The target, a KTSC domain-containing protein from Sutterella (possibly a single domain of it): MKRIPIHRGGITSAGYDRTRRWLDVEFDTKRVLRAENVGSEIADRFLHSSAPHEYWKEEIEDVYTVREISAKESDEEKPAAKKSIDDLKRLFGDL

The starting binder, a nanobody of 113 residues: QVQLVESGGGLVQPGRSLRLSCAASGYSGTFKRMAWYRQAPGKQRELVASILSTGITDYADSVKGRFTISRDNGKNTVYLQMNSLKPEDTAVYYCNVAPNEYWGQGTQVTVSS

Predicted complex (target, then binder):
């Protein structure tokens, strides 16, 4: 899932997967927590909250099933970056 | 010790209504979230509806407009009014509360002609 920047209240980014009903929150500590079975209305209120850490603590953390996810799990929707022959030429010169 | 007791399940014809109830005992506070989940044969358990102590509700897309969740905070009781029932609503319905994530034993709802 793609996360948007938050940079507020100790939260760096957050994202929502409507199909899986996952809300992922990246904290400034680099921990990523996943809240499960979260509806789109709650996710939207969190993502647009002026106080997202307070919203998380009061409305999400103890209310939904939450687990910490790995960096691999949190990054699995990154675009695949393939090195091109041109990129290799820049790294190693004109070969 | 928290105990959850569901009631109101049964066998009904398509298009009819049922009302589920779940009463929580053994908890002195107000649950922040009360919810109904269901599990049909061969499927994973899915959220049907939830309601926060603030009154904010959430529904699965498949039940929006037909089902209504409500709660009585004074009784720690959650209700699910199920209107216009369809065969695909056939499942065991489970009550769930948070914090501390307690589950009921489930009540069978069968919608068949």
């Amino acid at each position: 899932m793609k996360r948007i920047p938050i940079h507020r209240g100790g939260i760096t980014s957050a994202g929502y997967d409507r199909t899986r009903r996952w809300l992922d929150v990246e904290f400034d500590t680099k921990r990523v927590l996943r809240a499960e079975n979260v509806g789109s209305e709650i996710a939207d209120r969190f993502l647009h909250s002026s106080a997202p850490h307070e919203y998380w603590k009061e409305e999400i953390e103890d209310v939904y099933t939450v687990r910490e996810i790995s960096a691999k799990e949190s990054d699995e929707e990154k675009p695949a970056a393939k090195k091109s022959i041109d990129d290799l030429k820049r790294l190693f010169g004109d070969l | 010790q928290v105990q959850l007791v569901e009631s109101g399940g049964g066998l009904v014809q398509p298009g009819r209504s049922l009302r589920l109830s779940c009463a929580a005992s053994g908890y002195s506070g107000t649950f922040k979230r009360m919810a109904w989940y269901r599990q049909a044969p061969g499927k994973q358990r899915e959220l049907v509806a939830s309601i926060l102590s603030t009154g904010i509700t959430d529904y699965a897309d498949s039940v929006k407009g037909r089902f209504t969740i409500s709660r009585d905070n004074g009784k720690n009781t959650v209700y699910l009014q199920m209107n216009s029932l369809k065969p695909e609503d056939t499942a065991v319905y489970y009550c769930n509360v948070a914090p501390n994530e307690y589950w009921g034993q489930g009540t069978q709802v069968t919608v068949s002609s």

Residues are numbered sequentially along each chain, without an antibody numbering scheme. The site on the target included helical residues (Glu41, Ile42, Arg45, Glu59 and Glu61 to Val63), Arg21 on a strand, and loop residues (Arg18, Asn37, Gly39, Tyr64 and Thr65). At the start, the binder's CDR1 lay against target Val63 and Tyr64, CDR2 met Arg21, Glu41 and Ile42, and CDR3 reached Asp62, Val63 and Thr65. All structures and binding effects described here were computed, and none was measured.

The first trial changed the binder's arginine 33 to isoleucine and glutamate 101 to asparagine, a pair predicted to be damaging. Arg33 in CDR1 had packed against target Val63 and Tyr64, while Glu101 in CDR3 had hydrogen-bonded to target Thr65. The variant could not be placed on the target with confidence, so its contacts were unknown. Isoleucine may lack arginine's reach, but the two effects could not be separated. The starting design remained the running best.

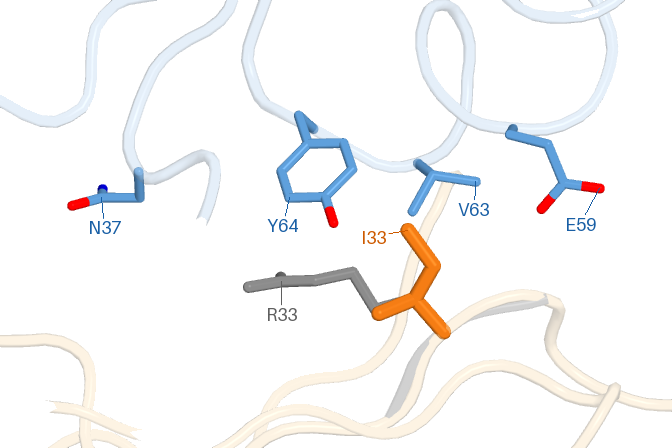
Arginine 33 to isoleucine, overlaid on the earlier pose near target Asn37, Val63 and Tyr64, with the old side chain gray, the new one orange and target residues blue. Only one of the repeated predictions is pictured each time, with dashes for its possible hydrogen bonds; some don't hold up in repeat predictions, and the text doesn't count them.

Trial 2 changed lysine 32 to aspartate alone, and the predicted effect was damaging. Lys32 had rested on target Val63, and no reliable pose emerged without it. Lysine's long stem can cover a hydrophobic neighbor. Aspartate is short, and probably also brought an unwelcome negative charge to an acidic stretch of the target.

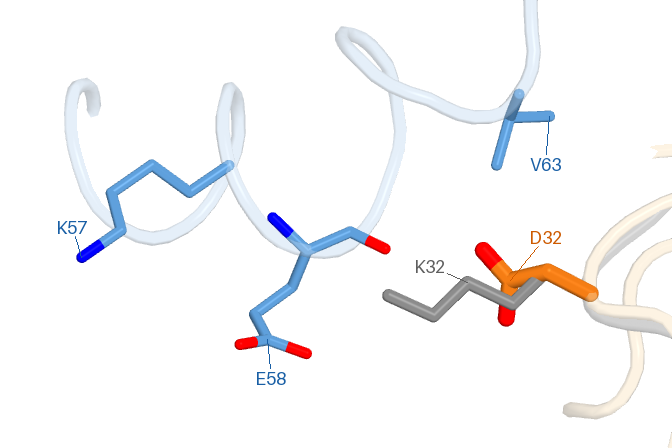
Lysine 32 to aspartate, overlaid on the earlier pose near target Lys57, Glu58 and Val63.

Isoleucine 56 to asparagine and alanine 98 to glycine, combined in trial 3, were predicted to be damaging. Ile56 in CDR2 had packed against target Glu41, and Ala98 in CDR3 against target Val63. Both substitutions removed nonpolar surface, and glycine can loosen a loop, though the pose was too uncertain to show which mattered.

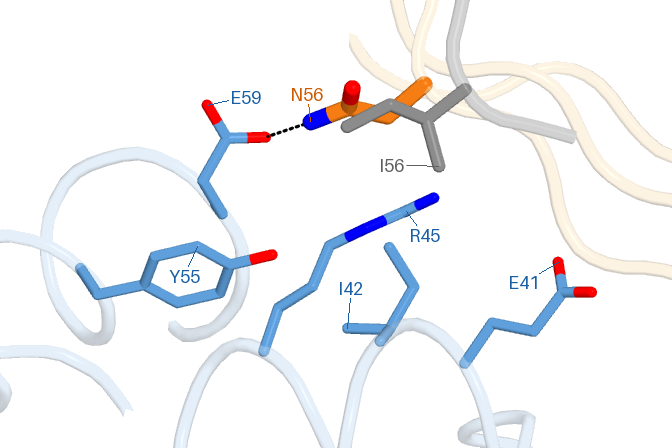
Isoleucine 56 to asparagine, with target Glu41, Ile42 and Arg45.

In trial 4, aspartate 58 to threonine was predicted to be damaging. Asp58 in CDR2 had formed a salt bridge with target Arg21, which neutral threonine cannot do. The variant had no dependable pose, and since nothing else had changed, the lost charge pair was a likely cause.

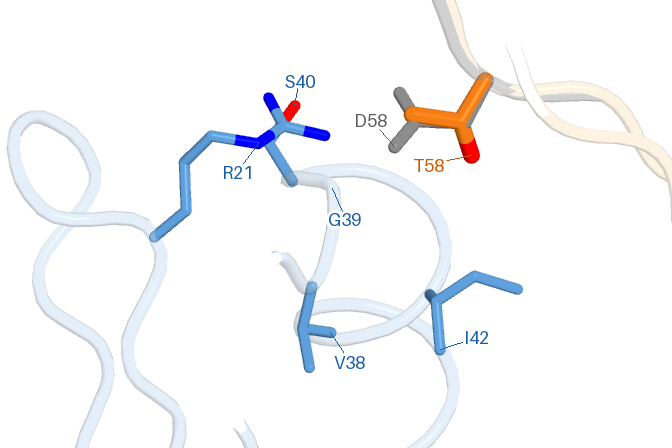
Aspartate 58 to threonine, overlaid on the earlier pose near target Arg21, Gly39 and Ile42.

Glutamate 101 to threonine, in trial 5, was predicted to be advantageous. The hydrogen bond to target Thr65 disappeared, and Thr101 made no lasting contact with the target, so the contacts did not explain the gain. Removing a negative charge near an acidic surface may have helped. This variant became the running best, and Thr101 was carried forward.

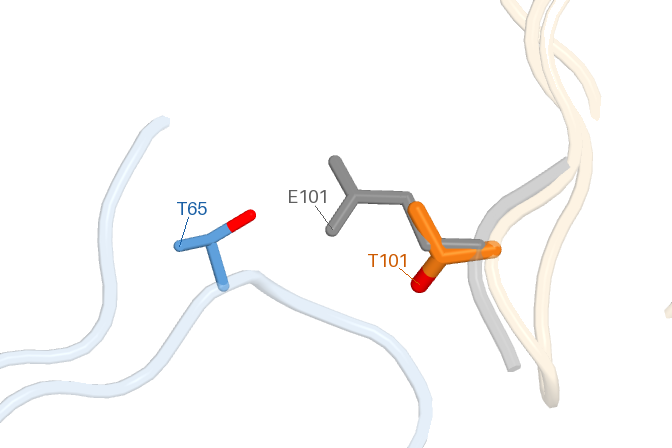
Glutamate 101 to threonine, with target Thr65.

Trial 6 brought together arginine 33 to histidine, tyrosine 59 to aspartate and alanine 98 to tyrosine, and was predicted to be very damaging. In the running best, Arg33 and Ala98 both touched target Val63, and the backbone of the binder's Tyr59 hydrogen-bonded to target Arg21. Rings at 33 and 98 may have crowded the valine, but there was no trustworthy pose in which to check.

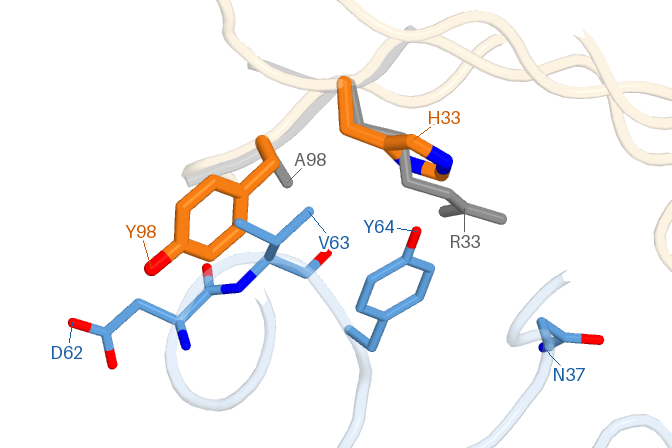
Alanine 98 to tyrosine and arginine 33 to histidine, overlaid on the earlier pose near target Asp62, Val63 and Tyr64.

For trial 7, with aspartate 58 to asparagine, tyrosine 59 to histidine and proline 99 to glutamate, the prediction was strongly damaging. Asp58 had packed against target Arg21 and Gly39 as well as forming its salt bridge, and asparagine kept the shape without the charge. Pro99 had lain on target Asp62, where a glutamate would be expected to meet repulsion. Either could account for the uncertain pose, as could the change at 59.

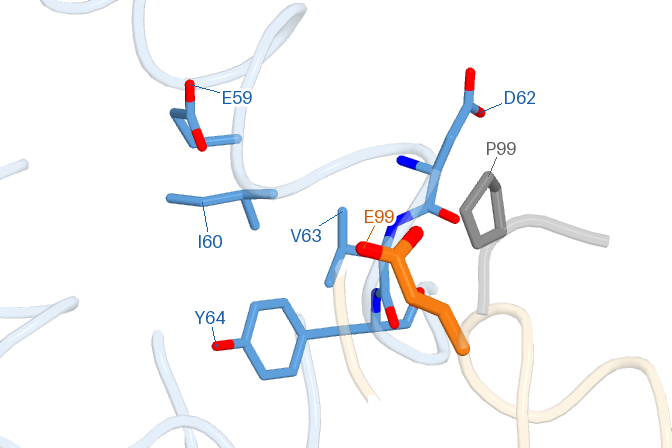
Proline 99 to glutamate, overlaid on the earlier pose near target Asp62, Val63 and Tyr64.

Trial 8 changed isoleucine 56 to phenylalanine, aspartate 58 to glutamate and tyrosine 59 to asparagine, all in CDR2. Together they were predicted to be highly damaging, and the binder's position became unclear. Glutamate preserved the charge that had paired with target Arg21, so that charge alone did not secure the interface. Its extra length, the ring beside target Glu41 or the loss of the tyrosine might each have disturbed the fit.

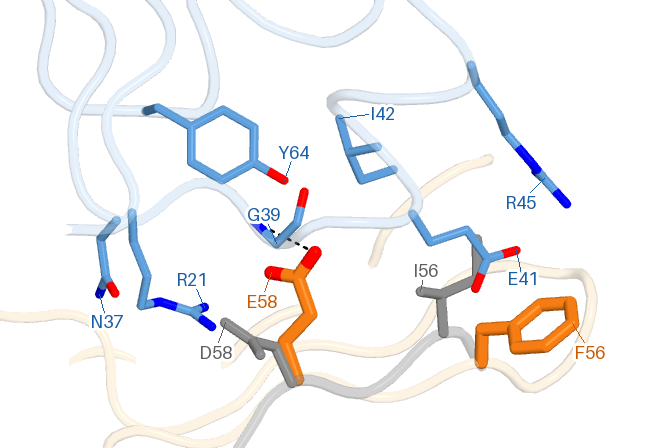
Aspartate 58 to glutamate and isoleucine 56 to phenylalanine, with target Arg21, Gly39, Glu41 and Ile42.

Arginine 33 to methionine, isoleucine 56 to histidine and aspartate 58 to tyrosine made up trial 9, which was predicted to be severely damaging. Methionine could in principle have mimicked arginine's stem against target Val63 and Tyr64, though not its charged tip. With the packing on target Glu41 also altered and the partner of target Arg21 gone, no convincing pose was found.

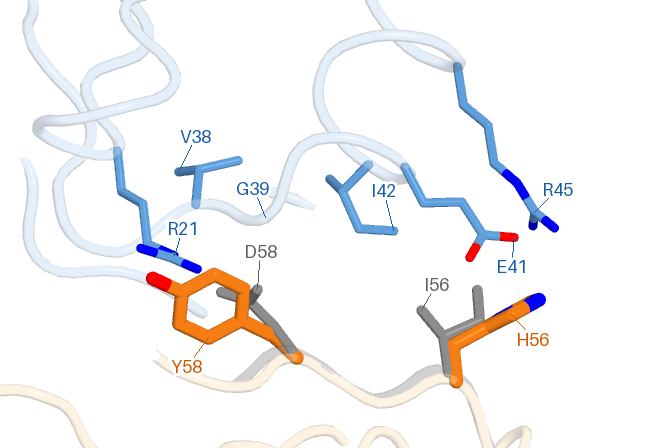
Aspartate 58 to tyrosine and isoleucine 56 to histidine, overlaid on the earlier pose near target Arg21, Gly39 and Glu41.

In trial 10, lysine 32 to valine, aspartate 58 to glutamate and alanine 98 to histidine were predicted to be very damaging. In the running best, Lys32 hydrogen-bonded to the backbone of target Glu58 and, like Ala98, packed on target Val63. A valine side chain cannot donate that bond. Glutamate at 58 again came with other substitutions and no reliable pose, so its own effect stayed unknown.

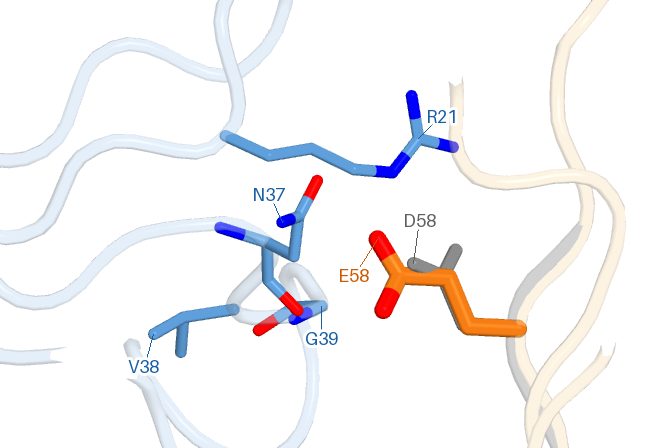
Aspartate 58 to glutamate, overlaid on the earlier pose near target Arg21, Asn37 and Gly39.

Trial 11 combined isoleucine 56 to tyrosine, aspartate 58 to lysine and asparagine 100 to arginine, with a strongly damaging predicted result. Asn100 had only grazed target Asp62, and an arginine there might have paired with it. Lysine at 58, however, would face target Arg21 with a like charge. Any benefit in CDR3 was impossible to see, because the variant could not be confidently positioned.

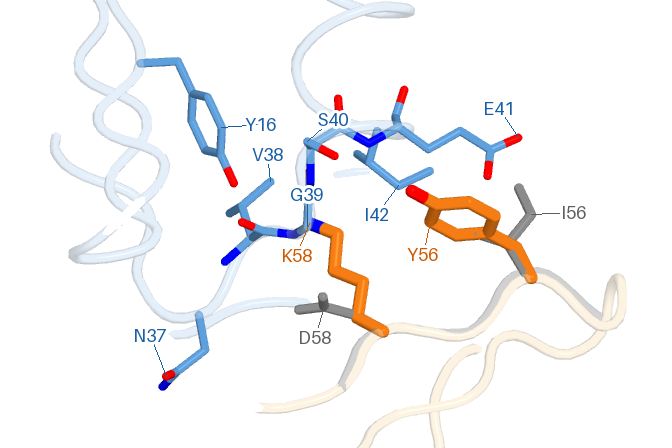
Aspartate 58 to lysine and isoleucine 56 to tyrosine, overlaid on the earlier pose near target Gly39, Glu41 and Ile42.

Arginine 33 to valine with tyrosine 59 to tryptophan, in trial 12, was predicted to be highly damaging and gave no dependable pose. Tyr59 had bonded to target Arg21 through its backbone, which tryptophan could in principle also do. That made the shortened side chain facing target Val63 and Tyr64 the easier explanation, although tryptophan's bulk was not ruled out.

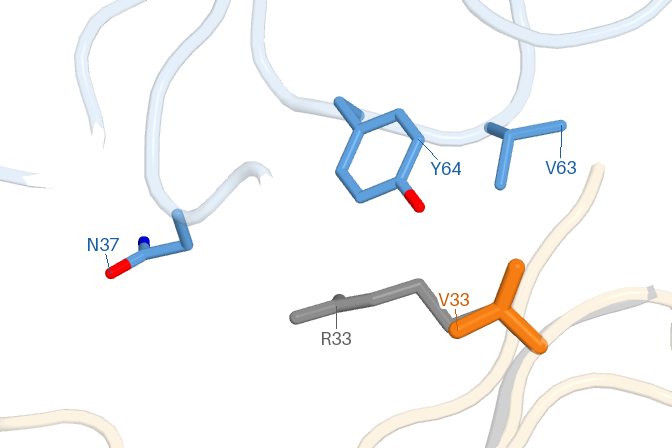
Arginine 33 to valine, overlaid on the earlier pose near target Asn37, Val63 and Tyr64.

Trial 13 changed isoleucine 56 to proline and aspartate 58 to serine, and the pair was predicted to be severely damaging. Proline restricts the backbone and may have reshaped CDR2 where it had met target Glu41, while serine offered no charge to target Arg21. The model did not settle on a pose.

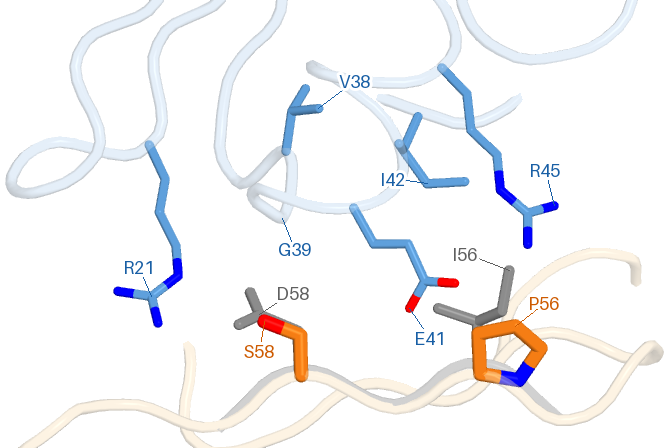
Aspartate 58 to serine and isoleucine 56 to proline, overlaid on the earlier pose near target Arg21, Gly39 and Glu41.

Trial 14 changed alanine 98 to asparagine and proline 99 to lysine, and the pair was predicted to be strongly advantageous. Where Pro99 had simply packed on target Asp62, Lys99 formed a salt bridge with it and packed against both it and target Tyr64. Lys99 also hydrogen-bonded to the backbone of target Glu61, and its own backbone bonded to that of target Val63. Lysine has a backbone NH that proline lacks, so it plausibly suited this stretch in both charge and main-chain chemistry.

Asn98 only brushed target Asp62 and Val63, whereas alanine had packed on the valine. The contacts therefore pointed to Lys99, though neither substitution was tested alone. Both were kept in the new running best.

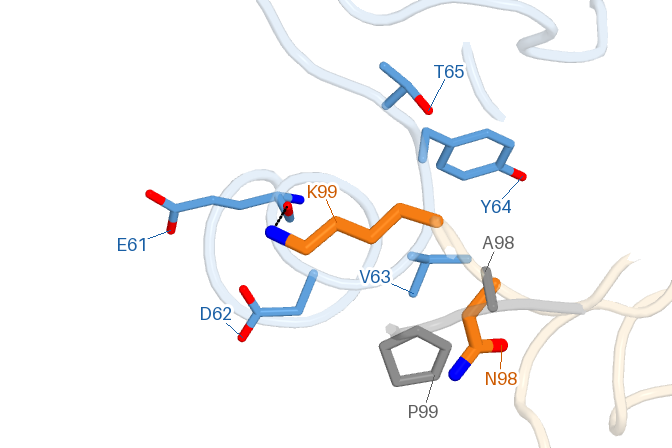
Proline 99 to lysine and alanine 98 to asparagine, with the old binder overlaid on the new pose near target Glu61, Asp62, Val63 and Tyr64.

In trial 15, lysine 32 to arginine, threonine 54 to aspartate and threonine 57 to isoleucine were predicted to be advantageous. Arg32 kept the packing on target Val63 and exchanged lysine's hydrogen bond to the target Glu58 backbone for a salt bridge with target Glu59. Neither threonine had steadily touched the target. Asp54 now lightly touched target Arg45, an opposite charge, while Ile57 remained out of contact. The salt bridge was a plausible but unproven source of the gain, and all three substitutions passed into the running best.

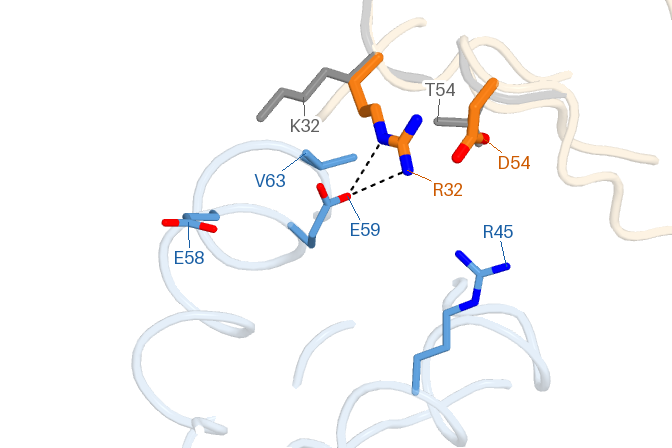
Lysine 32 to arginine and threonine 54 to aspartate, with target Arg45, Glu58, Glu59 and Val63.

Isoleucine 56 to lysine and aspartate 58 to lysine followed in trial 16 and were predicted to be very damaging. A lysine beside target Glu41 might look attractive, but the other replaced the salt bridge to target Arg21 with probable repulsion. No credible pose remained, suggesting that positive charge did not suit every part of this site.

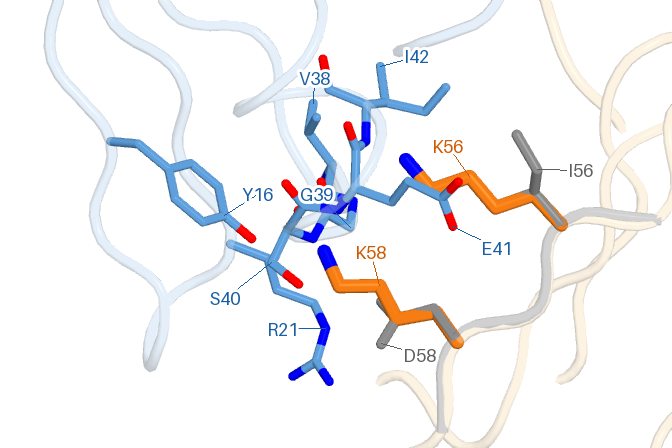
Aspartate 58 to lysine and isoleucine 56 to lysine, overlaid on the earlier pose near target Arg21, Gly39 and Glu41.

The prediction for trial 17, which changed arginine 32 to tyrosine, isoleucine 56 to arginine and lysine 99 to leucine, was severely damaging. Tyrosine and leucine could still offer packing surface, but not the salt bridges to target Glu59 and Asp62. The binder could not be placed reliably, so whatever Arg56 did near target Glu41 was evidently not enough to compensate.

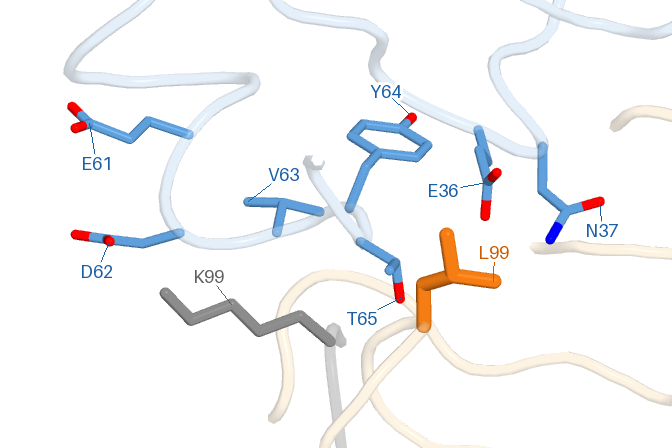
Lysine 99 to leucine, overlaid on the earlier pose near target Asp62, Val63 and Tyr64.

Trial 18 changed only arginine 33 to phenylalanine, which was predicted to be highly damaging. In the running best, Arg33 hydrogen-bonded to the backbone of target Asn37 besides packing on target Val63 and Tyr64. A phenyl ring can pack but cannot donate that bond, and the pose became uncertain. This position seemed to need a long side chain with a polar, charged tip, consistent with the earlier isoleucine, histidine, methionine and valine variants.

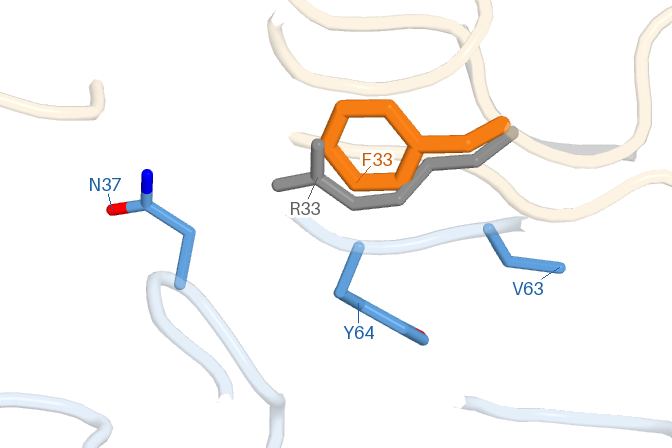
Arginine 33 to phenylalanine, overlaid on the earlier pose near target Asn37, Val63 and Tyr64.

Arginine 33 to isoleucine, asparagine 98 to alanine and lysine 99 to proline, in trial 19, were predicted to be strongly damaging. The two CDR3 substitutions restored the starting residues, giving up lysine's salt bridge to target Asp62 and probably its backbone bond to target Val63. Isoleucine also removed the donor to target Asn37. These losses agreed with trials 14 and 18, though without a secure pose they could not be apportioned.

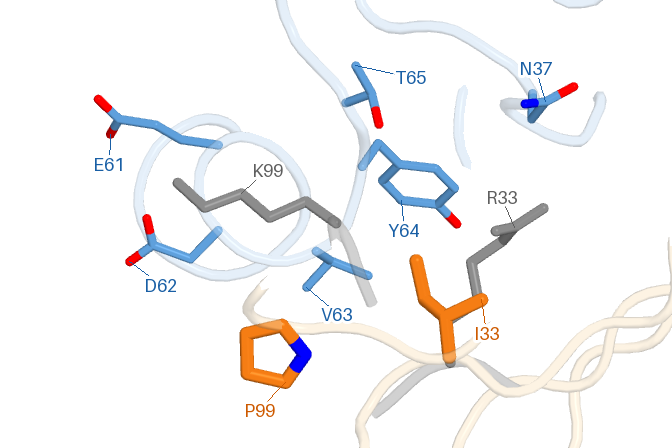
Arginine 33 to isoleucine and lysine 99 to proline, overlaid on the earlier pose near target Asn37, Asp62, Val63 and Tyr64.

The best design overall came from trial 15 and carried Arg32, Asp54, Ile57, Asn98, Lys99 and Thr101. Its interface was modelled with confidence, and it was predicted to bind far better than the start.

Its sequence: QVQLVESGGGLVQPGRSLRLSCAASGYSGTFRRMAWYRQAPGKQRELVASILSDGIIDYADSVKGRFTISRDNGKNTVYLQMNSLKPEDTAVYYCNVNKNTYWGQGTQVTVSS

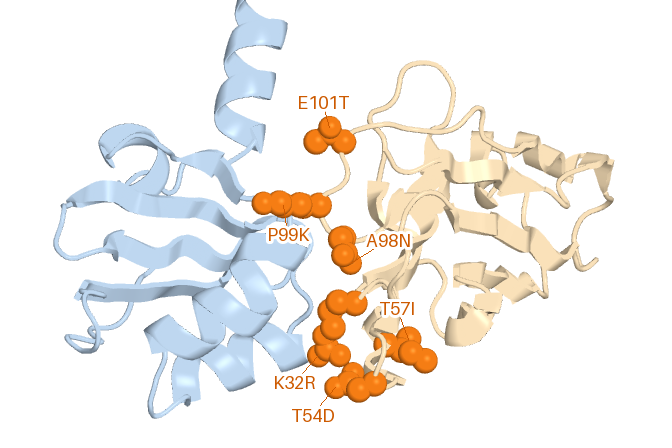
The whole final complex, with the target pale blue, the binder pale orange and the side chains that differ from the start as orange spheres.

For this target, the predictions favored long, positively charged binder side chains around target Val63 and Tyr64, with stems that pack and tips that bond. These were Arg32 for target Glu59, Arg33 for the target Asn37 backbone, and Lys99 for target Asp62. Acidic or purely hydrophobic residues at these positions appeared only in poorer variants, and lysine was favored over proline at 99. Threonine was preferred to glutamate at 101, despite a lost hydrogen bond.

Opposite target Arg21, the predictions favored the reverse charge, with aspartate at 58 and the backbone of Tyr59 alongside. They also supported keeping Ile56 against target Glu41, although positions 56 and 59 were never varied alone. Binder Leu52 packed on target Ile42, and framework Asp61 formed a salt bridge with target Arg18, near the like-charged binder Lys64, but none of these three was tested. The changes to avoid, on the computed evidence, were replacing Arg33, removing or reversing the charge at 58, and placing an acid at 32.